Engineer: How does an antibody grip a surface that mixes polar loops, opposite charges and aromatic rings? The target is a proteinase inhibitor I42 chagasin domain-containing protein from the PVC group.

Target: MDQKFEGTPKAALRLEGRKVIRADVENNWGSRMQWKVSRDGKELATVGAGIEPAFEHADATPGKYEIVLQMFKYVSYAKDKDGKFTASLYVDISTPVTYTL

Starting Fv: VH: EVQLVQSGAEVKKPGASVKVSCKASGYTFTRYSIHWVRQAPGQGLEWIGGIYPRNGETKYRQKFQGRVTMTADTSTSTVYMELSSLRSEDTAVYYCARDYARGSTGLILRALDVWGQGTLVTVSS VL: DVQVTQSPSSLSASVGDRVTITCRSSQSVQPDIPHNDLSWYLHKPGKAPQLLIYEISERKSGVPDRFSGSGSGTDFTLTISSLQPEDFATYYCMQTYGGSATFGQGTKVEIK

Backbone model:
Amino acid sequence: MDQKFEGTPKAALRLEGRKVIRADVENNWGSRMQWKVSRDGKELATVGAGIEPAFEHADATPGKYEIVLQMFKYVSYAKDKDGKFTASLYVDISTPVTYTL
Amino acid sequence: EVQLVQSGAEVKKPGASVKVSCKASGYTFTRYSIHWVRQAPGQGLEWIGGIYPRNGETKYRQKFQGRVTMTADTSTSTVYMELSSLRSEDTAVYYCARDYARGSTGLILRALDVWGQGTLVTVSS
Amino acid sequence: DVQVTQSPSSLSASVGDRVTITCRSSQSVQPDIPHNDLSWYLHKPGKAPQLLIYEISERKSGVPDRFSGSGSGTDFTLTISSLQPEDFATYYCMQTYGGSATFGQGTKVEIK
């Protein structure tokens, strides 16, 4: 069964302290979702987001945290002159939420 | 609370048909696919097929093509599975189960997160 | 059709034991894409199956952390790190591919 890319997936996020809660995904492609967690501009982790609408990252290290929900999209990977991927397999489907510890 | 509640046990003779219902509650019925899985005595689990209630899209395992029909009634949030030309090997507990992924365009099958209680169908002479 | 083989078919274990169940498929799993996933279920007689692990290694909310899933390609493992009395059951893996699903034949975990 081929993946269908009709519409642009979107989900609103809100914070309850450090707990991130997503709304239902609009225009859901049905591919895997994940939370991307960054601190002070550096990516720390990606965590599966398939079933549960709520996510709380356990790391309490001080810093500015940014959390965004992503969904997998089939794309061709291109690499730059240094051999690094220039295109993402996972695309943002939310605006990020932030909190500082 | 997300729930799937199935109709009661059935006893049928070979050659008859059976129609099992699965009533959903606690979530947006039309946006989640429902799948049917059975377990015959002493056997493992066997996927039969599924339906996406919003548009009625179905997919069935090839061995059941021509004998199974799945339908959805959005006014009652109920899915039905009808199996015809019953044989003794169709004796099984039949489960409905929900796929966890909210769909937008069609039938989805990734994993089954909520299950009905099961319906025993016995086919005997 | 996708073929899915579990091993062992049964095992005996004591409370506190580490239990490992394997699942092998004729079709590679890529959980990033739709309709291509590997999940694990617990099933007790007289009850409905329960989802434990989806997307190979993601634990469903409420499932104890002694359950973990791992693997890639065609080979997958469910591990119970310290078996508890409520864990005596039959376990199934399920692969989805192309809009269809295939269960492994099951692994019965019995008290020793």

Analyst: Every structure and binding outcome here is a computational estimate, with nothing measured. Binder residues carry HC or LC, for heavy or light chain; unprefixed residues are the target's. Numbering runs sequentially along each chain.

Engineer: HC S104 touches N27 and hydrogen-bonds to N28's backbone; HC L107 and LC H35 lack steady contacts. Would HC S104G, HC L107I and LC H35G strengthen binding?

Analyst: No, predicted binding weakens, with no reliable pose. Glycine removes a hydroxyl and may loosen both loops.

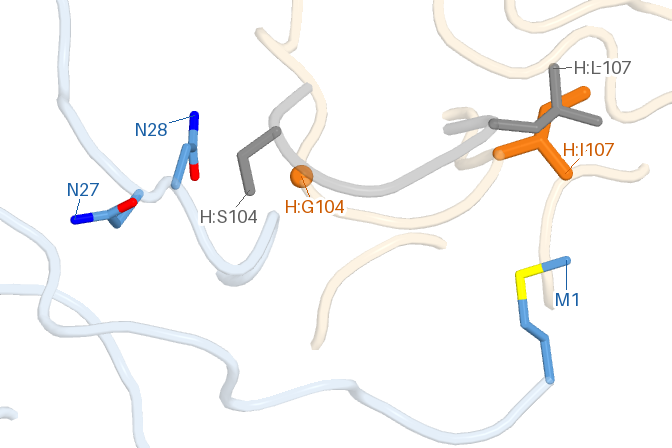
HC S104G and HC L107I overlaid near N27 and N28, with old side chains gray, new orange and target blue. In every panel, a dashed line is a polar contact in that particular model; some don't hold up in repeat predictions, and the text doesn't count them.

Engineer: HC Y100 rests against G50 and I51, HC T105 meets E6, and LC P31 grazes R32. Do HC Y100T, HC T105E and LC P31Y hurt?

Analyst: Yes, predicted binding suffers badly, and placement is uncertain. Threonine may leave a gap, and glutamate may repel E6.

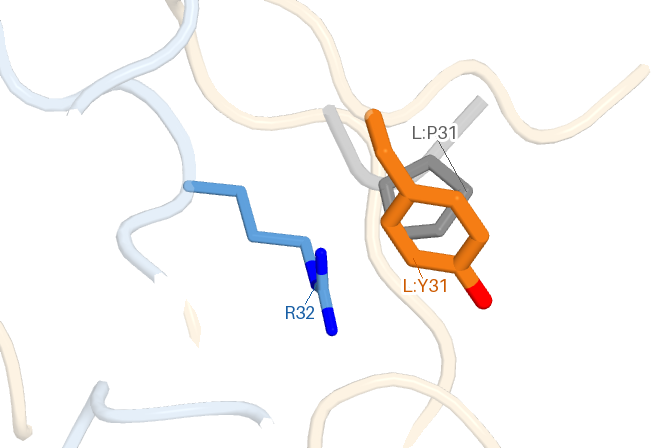
LC P31Y on the earlier pose, near R32.

Engineer: LC P34 lies against G30 and S31; HC L107 has no steady partner. If I introduce LC P34K and HC L107M, does binding drop?

Analyst: Yes, steeply in the prediction. No dependable pose emerges, but proline's compact rigidity may suit this target loop.

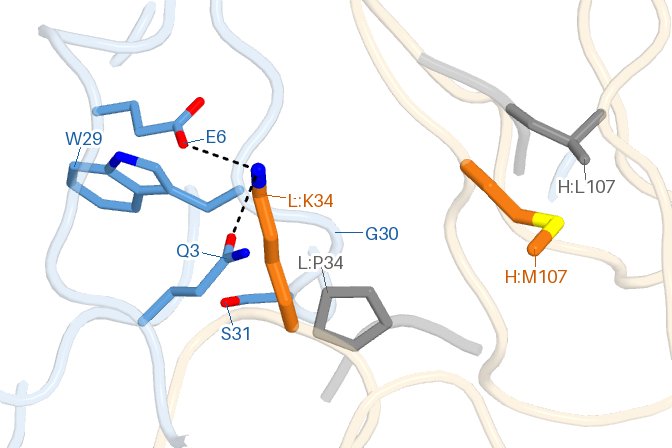
LC P34K and HC L107M near W29, G30 and S31.

Engineer: HC R110 hydrogen-bonds to G30's backbone, LC E55 salt-bridges R32, and LC G98 lacks steady contacts. Claim: HC R110L, LC E55Q and LC G98F improve binding. Agree?

Analyst: Disagree; predicted binding is about equal. The pose shifts: HC L110 touches G30, LC Q55 makes a backbone hydrogen bond with R32, and LC F98 meets Y77 and F85. New packing may offset lost polar bonds.

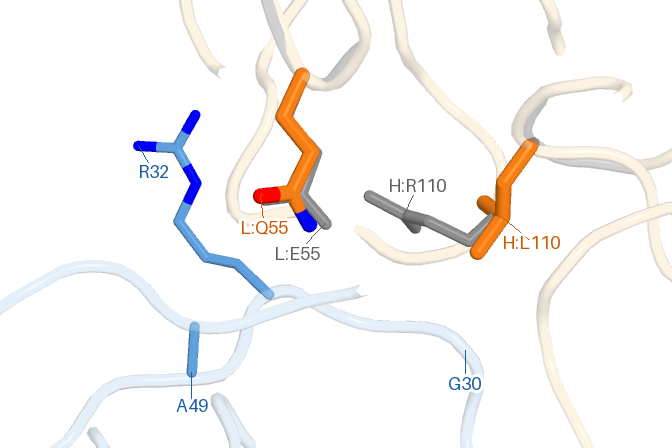
LC E55Q and HC R110L on the new pose, near G30 and R32.

Engineer: LC D32 pairs backbones with R32, touches F72 and hydrogen-bonds to Y90. LC I33 contacts F72 and Y74; HC Y100 covers G50 and I51. Would LC D32Y, LC I33L and HC Y100V strengthen binding?

Analyst: No, modelled binding is far weaker, without a trustworthy pose. The reshaped side chains may fit the aromatic patch poorly.

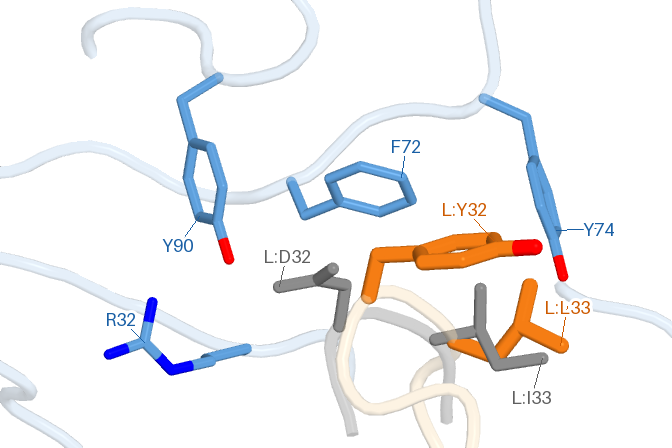
LC D32Y and LC I33L overlaid near F72, Y74 and Y90.

Engineer: HC D113 grazes I51, LC I33 meets F72 and Y74, and LC E55 pairs with R32. Do HC D113E, LC I33V and LC E55R hurt?

Analyst: Yes, severely, by prediction. The contacts are unresolved, though arginine facing R32 plausibly turns attraction into repulsion.

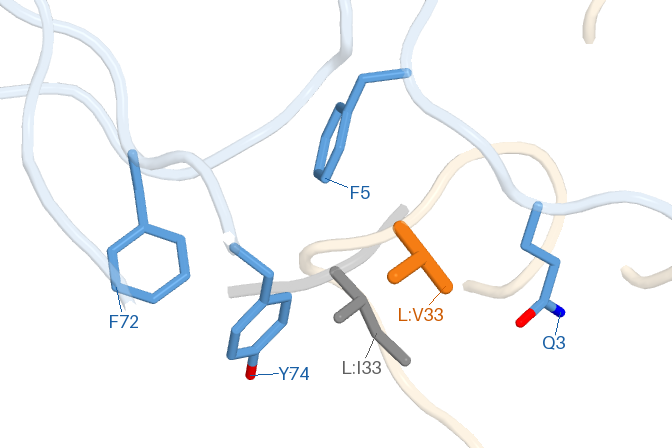
LC I33V near F72 and Y74.

Engineer: HC S104 contacts N27 and N28, HC T105 meets E6, and LC G98 holds nothing steadily. With HC S104K, HC T105F and LC G98D, does binding drop?

Analyst: No, predicted binding rises, and this becomes the working design. HC K104 touches N28, HC F105 lies against N28 and W29, and LC D98 stays unengaged. Aromatic packing may help, but no substitution is isolated.

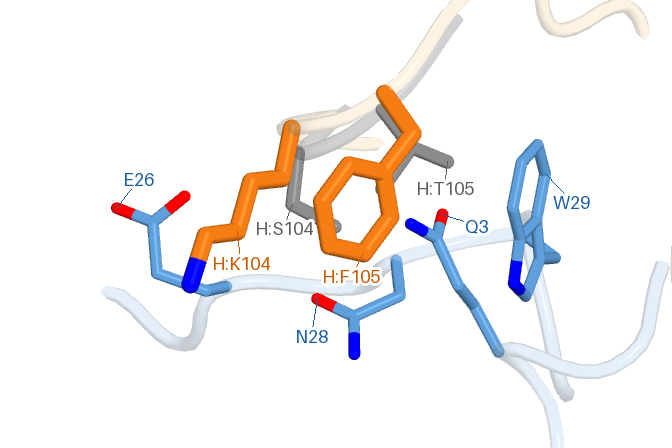
HC S104K and HC T105F on the new pose, near N28 and W29.

Engineer: HC F105 touches N28 and W29, LC D32 holds R32, F72 and Y90, and LC S61 meets E52. Claim: HC F105M, LC D32W and LC S61Y beat the working design. Agree?

Analyst: Disagree; computed binding is far worse, with no settled pose. Tryptophan may crowd the aspartate's site.

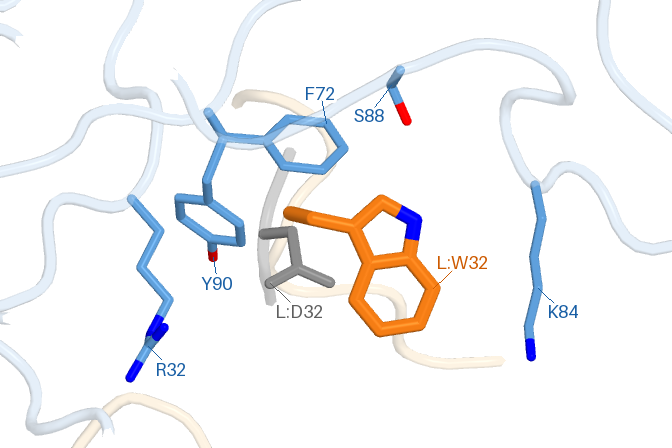
LC D32W overlaid near R32, F72 and Y90.

Engineer: HC Y100 covers G50 and I51; LC I33 now touches F72, Y74 and F85. Would HC Y100L and LC I33V strengthen binding?

Analyst: No, expect it to weaken greatly. Placement is unclear, but both smaller side chains probably sacrifice packing.

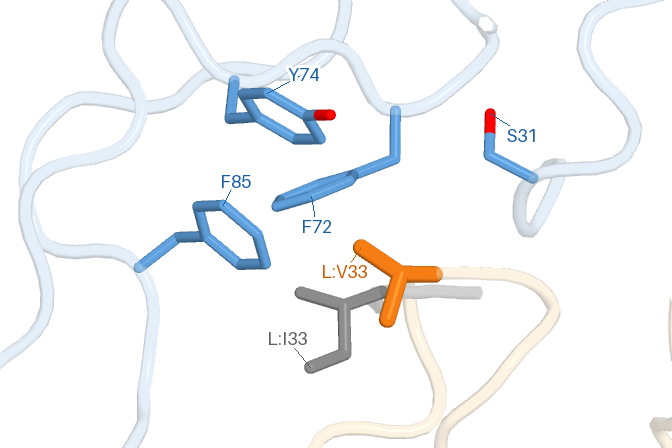
LC I33V near F72, Y74 and F85.

Engineer: HC Y100 meets G50 and I51, while LC D32 and LC E55 both engage R32. Do HC Y100N, LC D32E and LC E55D hurt?

Analyst: Yes, predicted binding falls sharply, leaving no credible pose. Charges are preserved, so altered reach or the missing ring may be responsible.

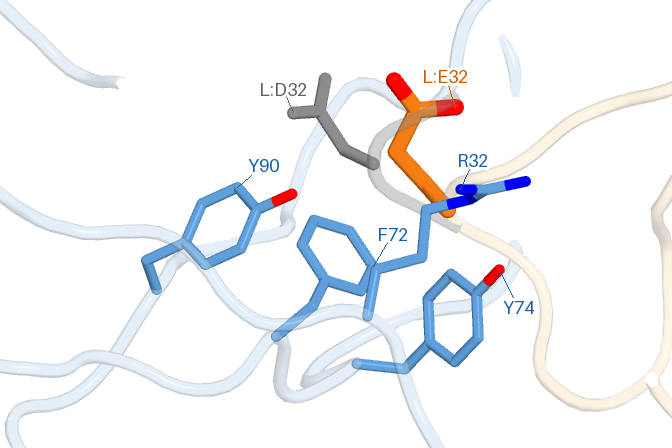
LC D32E near R32 and Y90.

Engineer: HC R102 salt-bridges D24 and pairs backbones with N27; LC E58 salt-bridges R32 and hydrogen-bonds to G48. With HC R102N and LC E58R, does binding drop?

Analyst: No, predicted binding holds steady, and neither is kept. HC N102 makes a backbone hydrogen bond with N28, and LC R58 touches G48. LC D32 gains a salt bridge to R32, perhaps compensating.

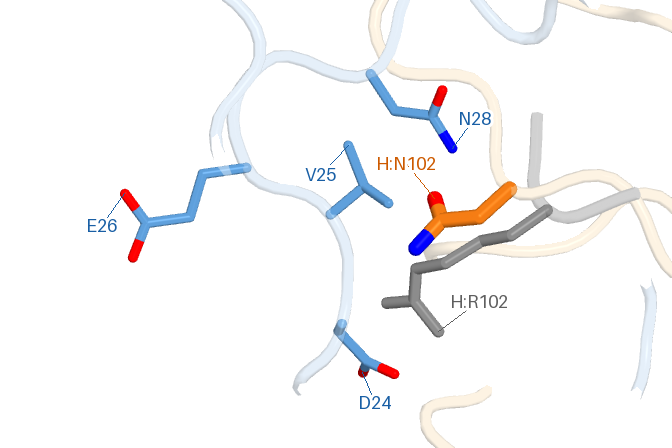
HC R102N near D24 and N28.

Engineer: HC K104 touches N28, HC F105 meets N28 and W29, and HC L107 remains unengaged. Claim: HC K104S, HC F105T and HC L107I improve binding. Agree?

Analyst: Disagree; it is predicted about equal, so the working design stands. HC S104 regains its bond to N28's backbone, possibly balancing the packing that HC T105 lacks.

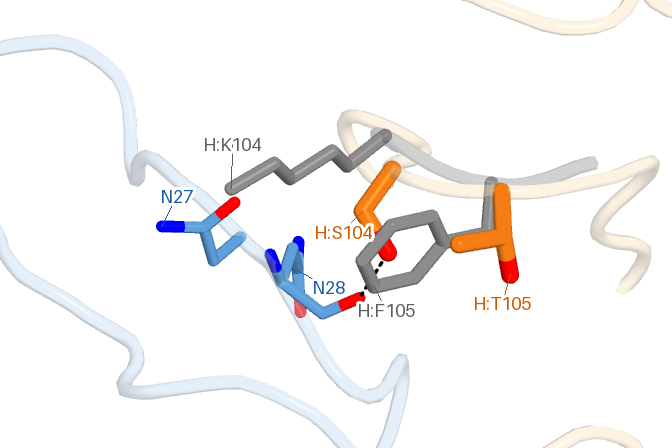
HC K104S and HC F105T on the new pose, near N27 and N28.

Engineer: HC K104 meets N28, LC P34 spans W29 to S31, and LC E55 pairs with R32. Would HC K104S, LC P34N and LC E55K strengthen binding?

Analyst: No, modelled binding weakens drastically, with uncertain contacts. That serine is tolerated in other designs, so suspicion falls on losing proline or repelling R32.

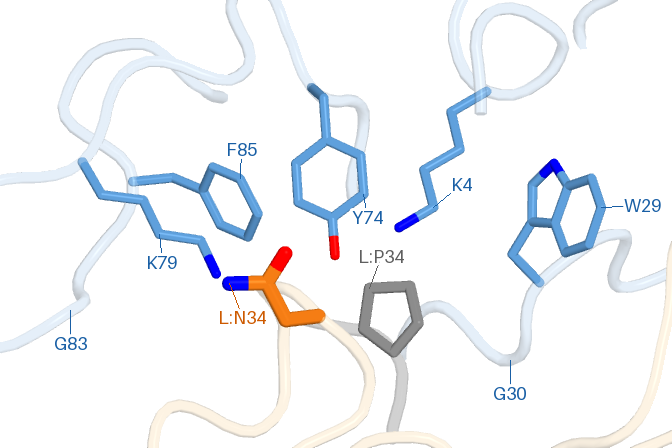
LC P34N overlaid near W29 and G30.

Engineer: HC K104 touches N28, LC H35 brushes W29, and LC E58 holds R32 and G48. Do HC K104I, LC H35D and LC E58K hurt?

Analyst: Yes, the predicted loss is large, and no reliable pose explains it. The design with LC E58R holds steady, so charge reversal alone is a doubtful cause.

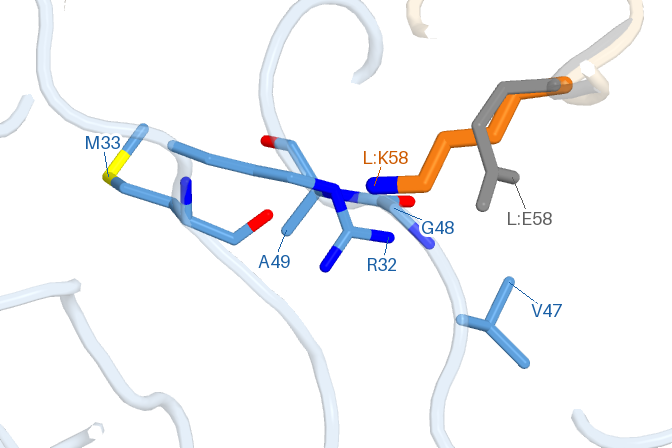
LC E58K overlaid near R32 and G48.

Engineer: HC R102 holds D24 and N27; LC D98 lacks a steady partner. If I introduce HC R102N and LC D98G, does binding drop?

Analyst: No, predicted binding goes up, and both carry forward. HC N102 hydrogen-bonds to N28 and V25's backbone, suggesting that a short amide suits this polar loop.

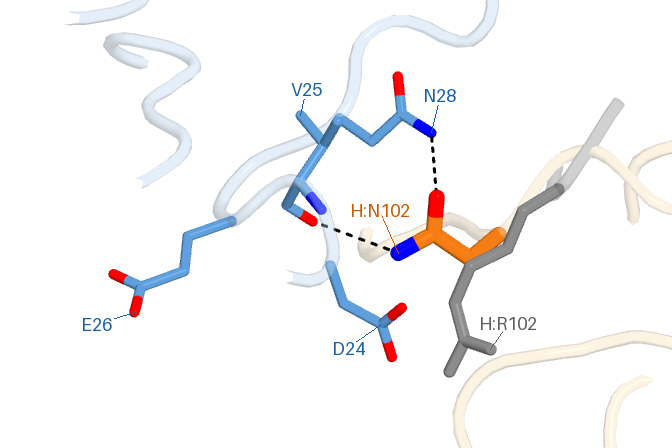
HC R102N near V25 and N28.

Engineer: HC R110 hydrogen-bonds to G30, LC D32 to R32 and Y90, and LC Y54 to I51 while covering G50. Claim: HC R110N, LC D32Y and LC Y54T improve binding. Agree?

Analyst: Disagree; computed binding is much worse and placement unreliable. Several hydrogen bonds may disappear together.

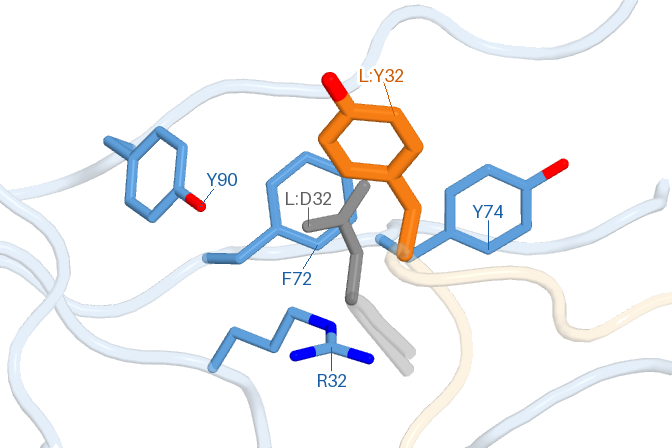
LC D32Y near R32, F72 and Y90.

Engineer: HC K104 now hydrogen-bonds to N27, HC F105 touches E6 and N27 through W29, and LC Q30 grazes F85. Would HC K104S, HC F105T and LC Q30D strengthen binding?

Analyst: Yes, predicted binding strengthens, and all are kept. HC S104 brushes N28, HC T105 meets N27, and LC D30 skims G83, K84 and F85. HC R31 gains contacts with D24 and V25, and HC N102 hydrogen-bonds to D24. Better loop seating or attraction to K84 may contribute.

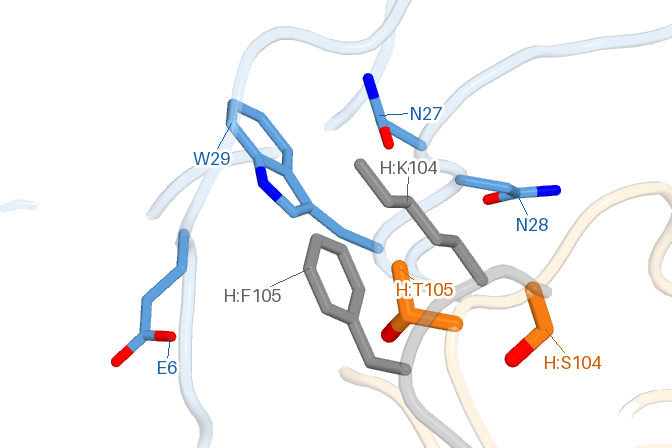
HC F105T and HC K104S near N27, N28 and W29.

Engineer: HC G103 pairs backbones with N28, HC L109 lacks steady contacts, and HC R110 bonds to G30. Do HC G103S, HC L109A and HC R110I hurt?

Analyst: Yes, predicted binding plunges, without a convincing pose. Glycine may permit a turn that serine resists.

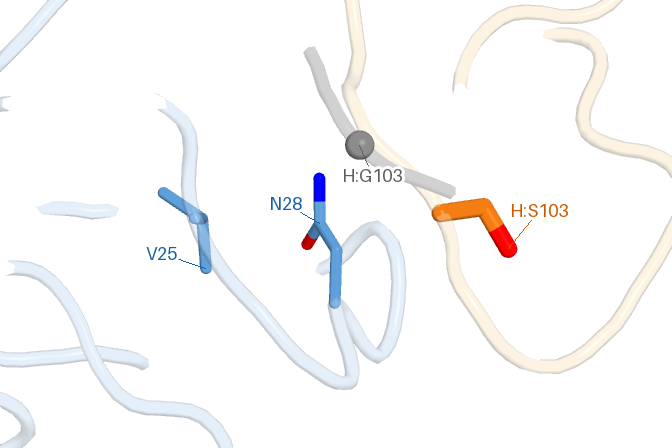
HC G103S near V25 and N28.

Engineer: Which design is best overall?

Analyst: The working design, which after the reversions differs from the start only by HC R102N and LC Q30D. Its predicted binding is far better, with moderate confidence in the interface.

Final Fv: VH: EVQLVQSGAEVKKPGASVKVSCKASGYTFTRYSIHWVRQAPGQGLEWIGGIYPRNGETKYRQKFQGRVTMTADTSTSTVYMELSSLRSEDTAVYYCARDYANGSTGLILRALDVWGQGTLVTVSS VL: DVQVTQSPSSLSASVGDRVTITCRSSQSVDPDIPHNDLSWYLHKPGKAPQLLIYEISERKSGVPDRFSGSGSGTDFTLTISSLQPEDFATYYCMQTYGGSATFGQGTKVEIK

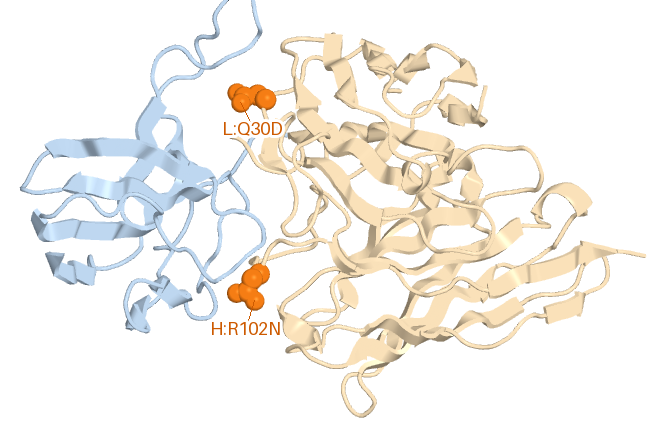
The final complex, target pale blue and binder pale orange, with side chains differing from the start as orange spheres.

Engineer: What does this target want from a binder?

Analyst: The predictions favor hydrogen bonding along the D24 to G30 loop, from a short amide at HC 102, glycine at HC 103 and arginine at HC 110, with HC R31 pairing with D24 and E26. They favor tyrosines at HC 100 and LC 54 over G50 and I51, and glutamates at LC 55 and LC 58 facing R32, although neither acid appears indispensable. Around the aromatic patch and K84, they favor short acids at LC 30 and LC 32, followed by branched LC I33 and rigid LC P34. HC 104 and HC 105 tolerate some variety.

They disfavor shrinking HC Y100, enlarging LC D32, replacing LC I33 or LC P34, and putting positive charge at LC 55. Because the substitutions come in groups, each positional preference remains an inference.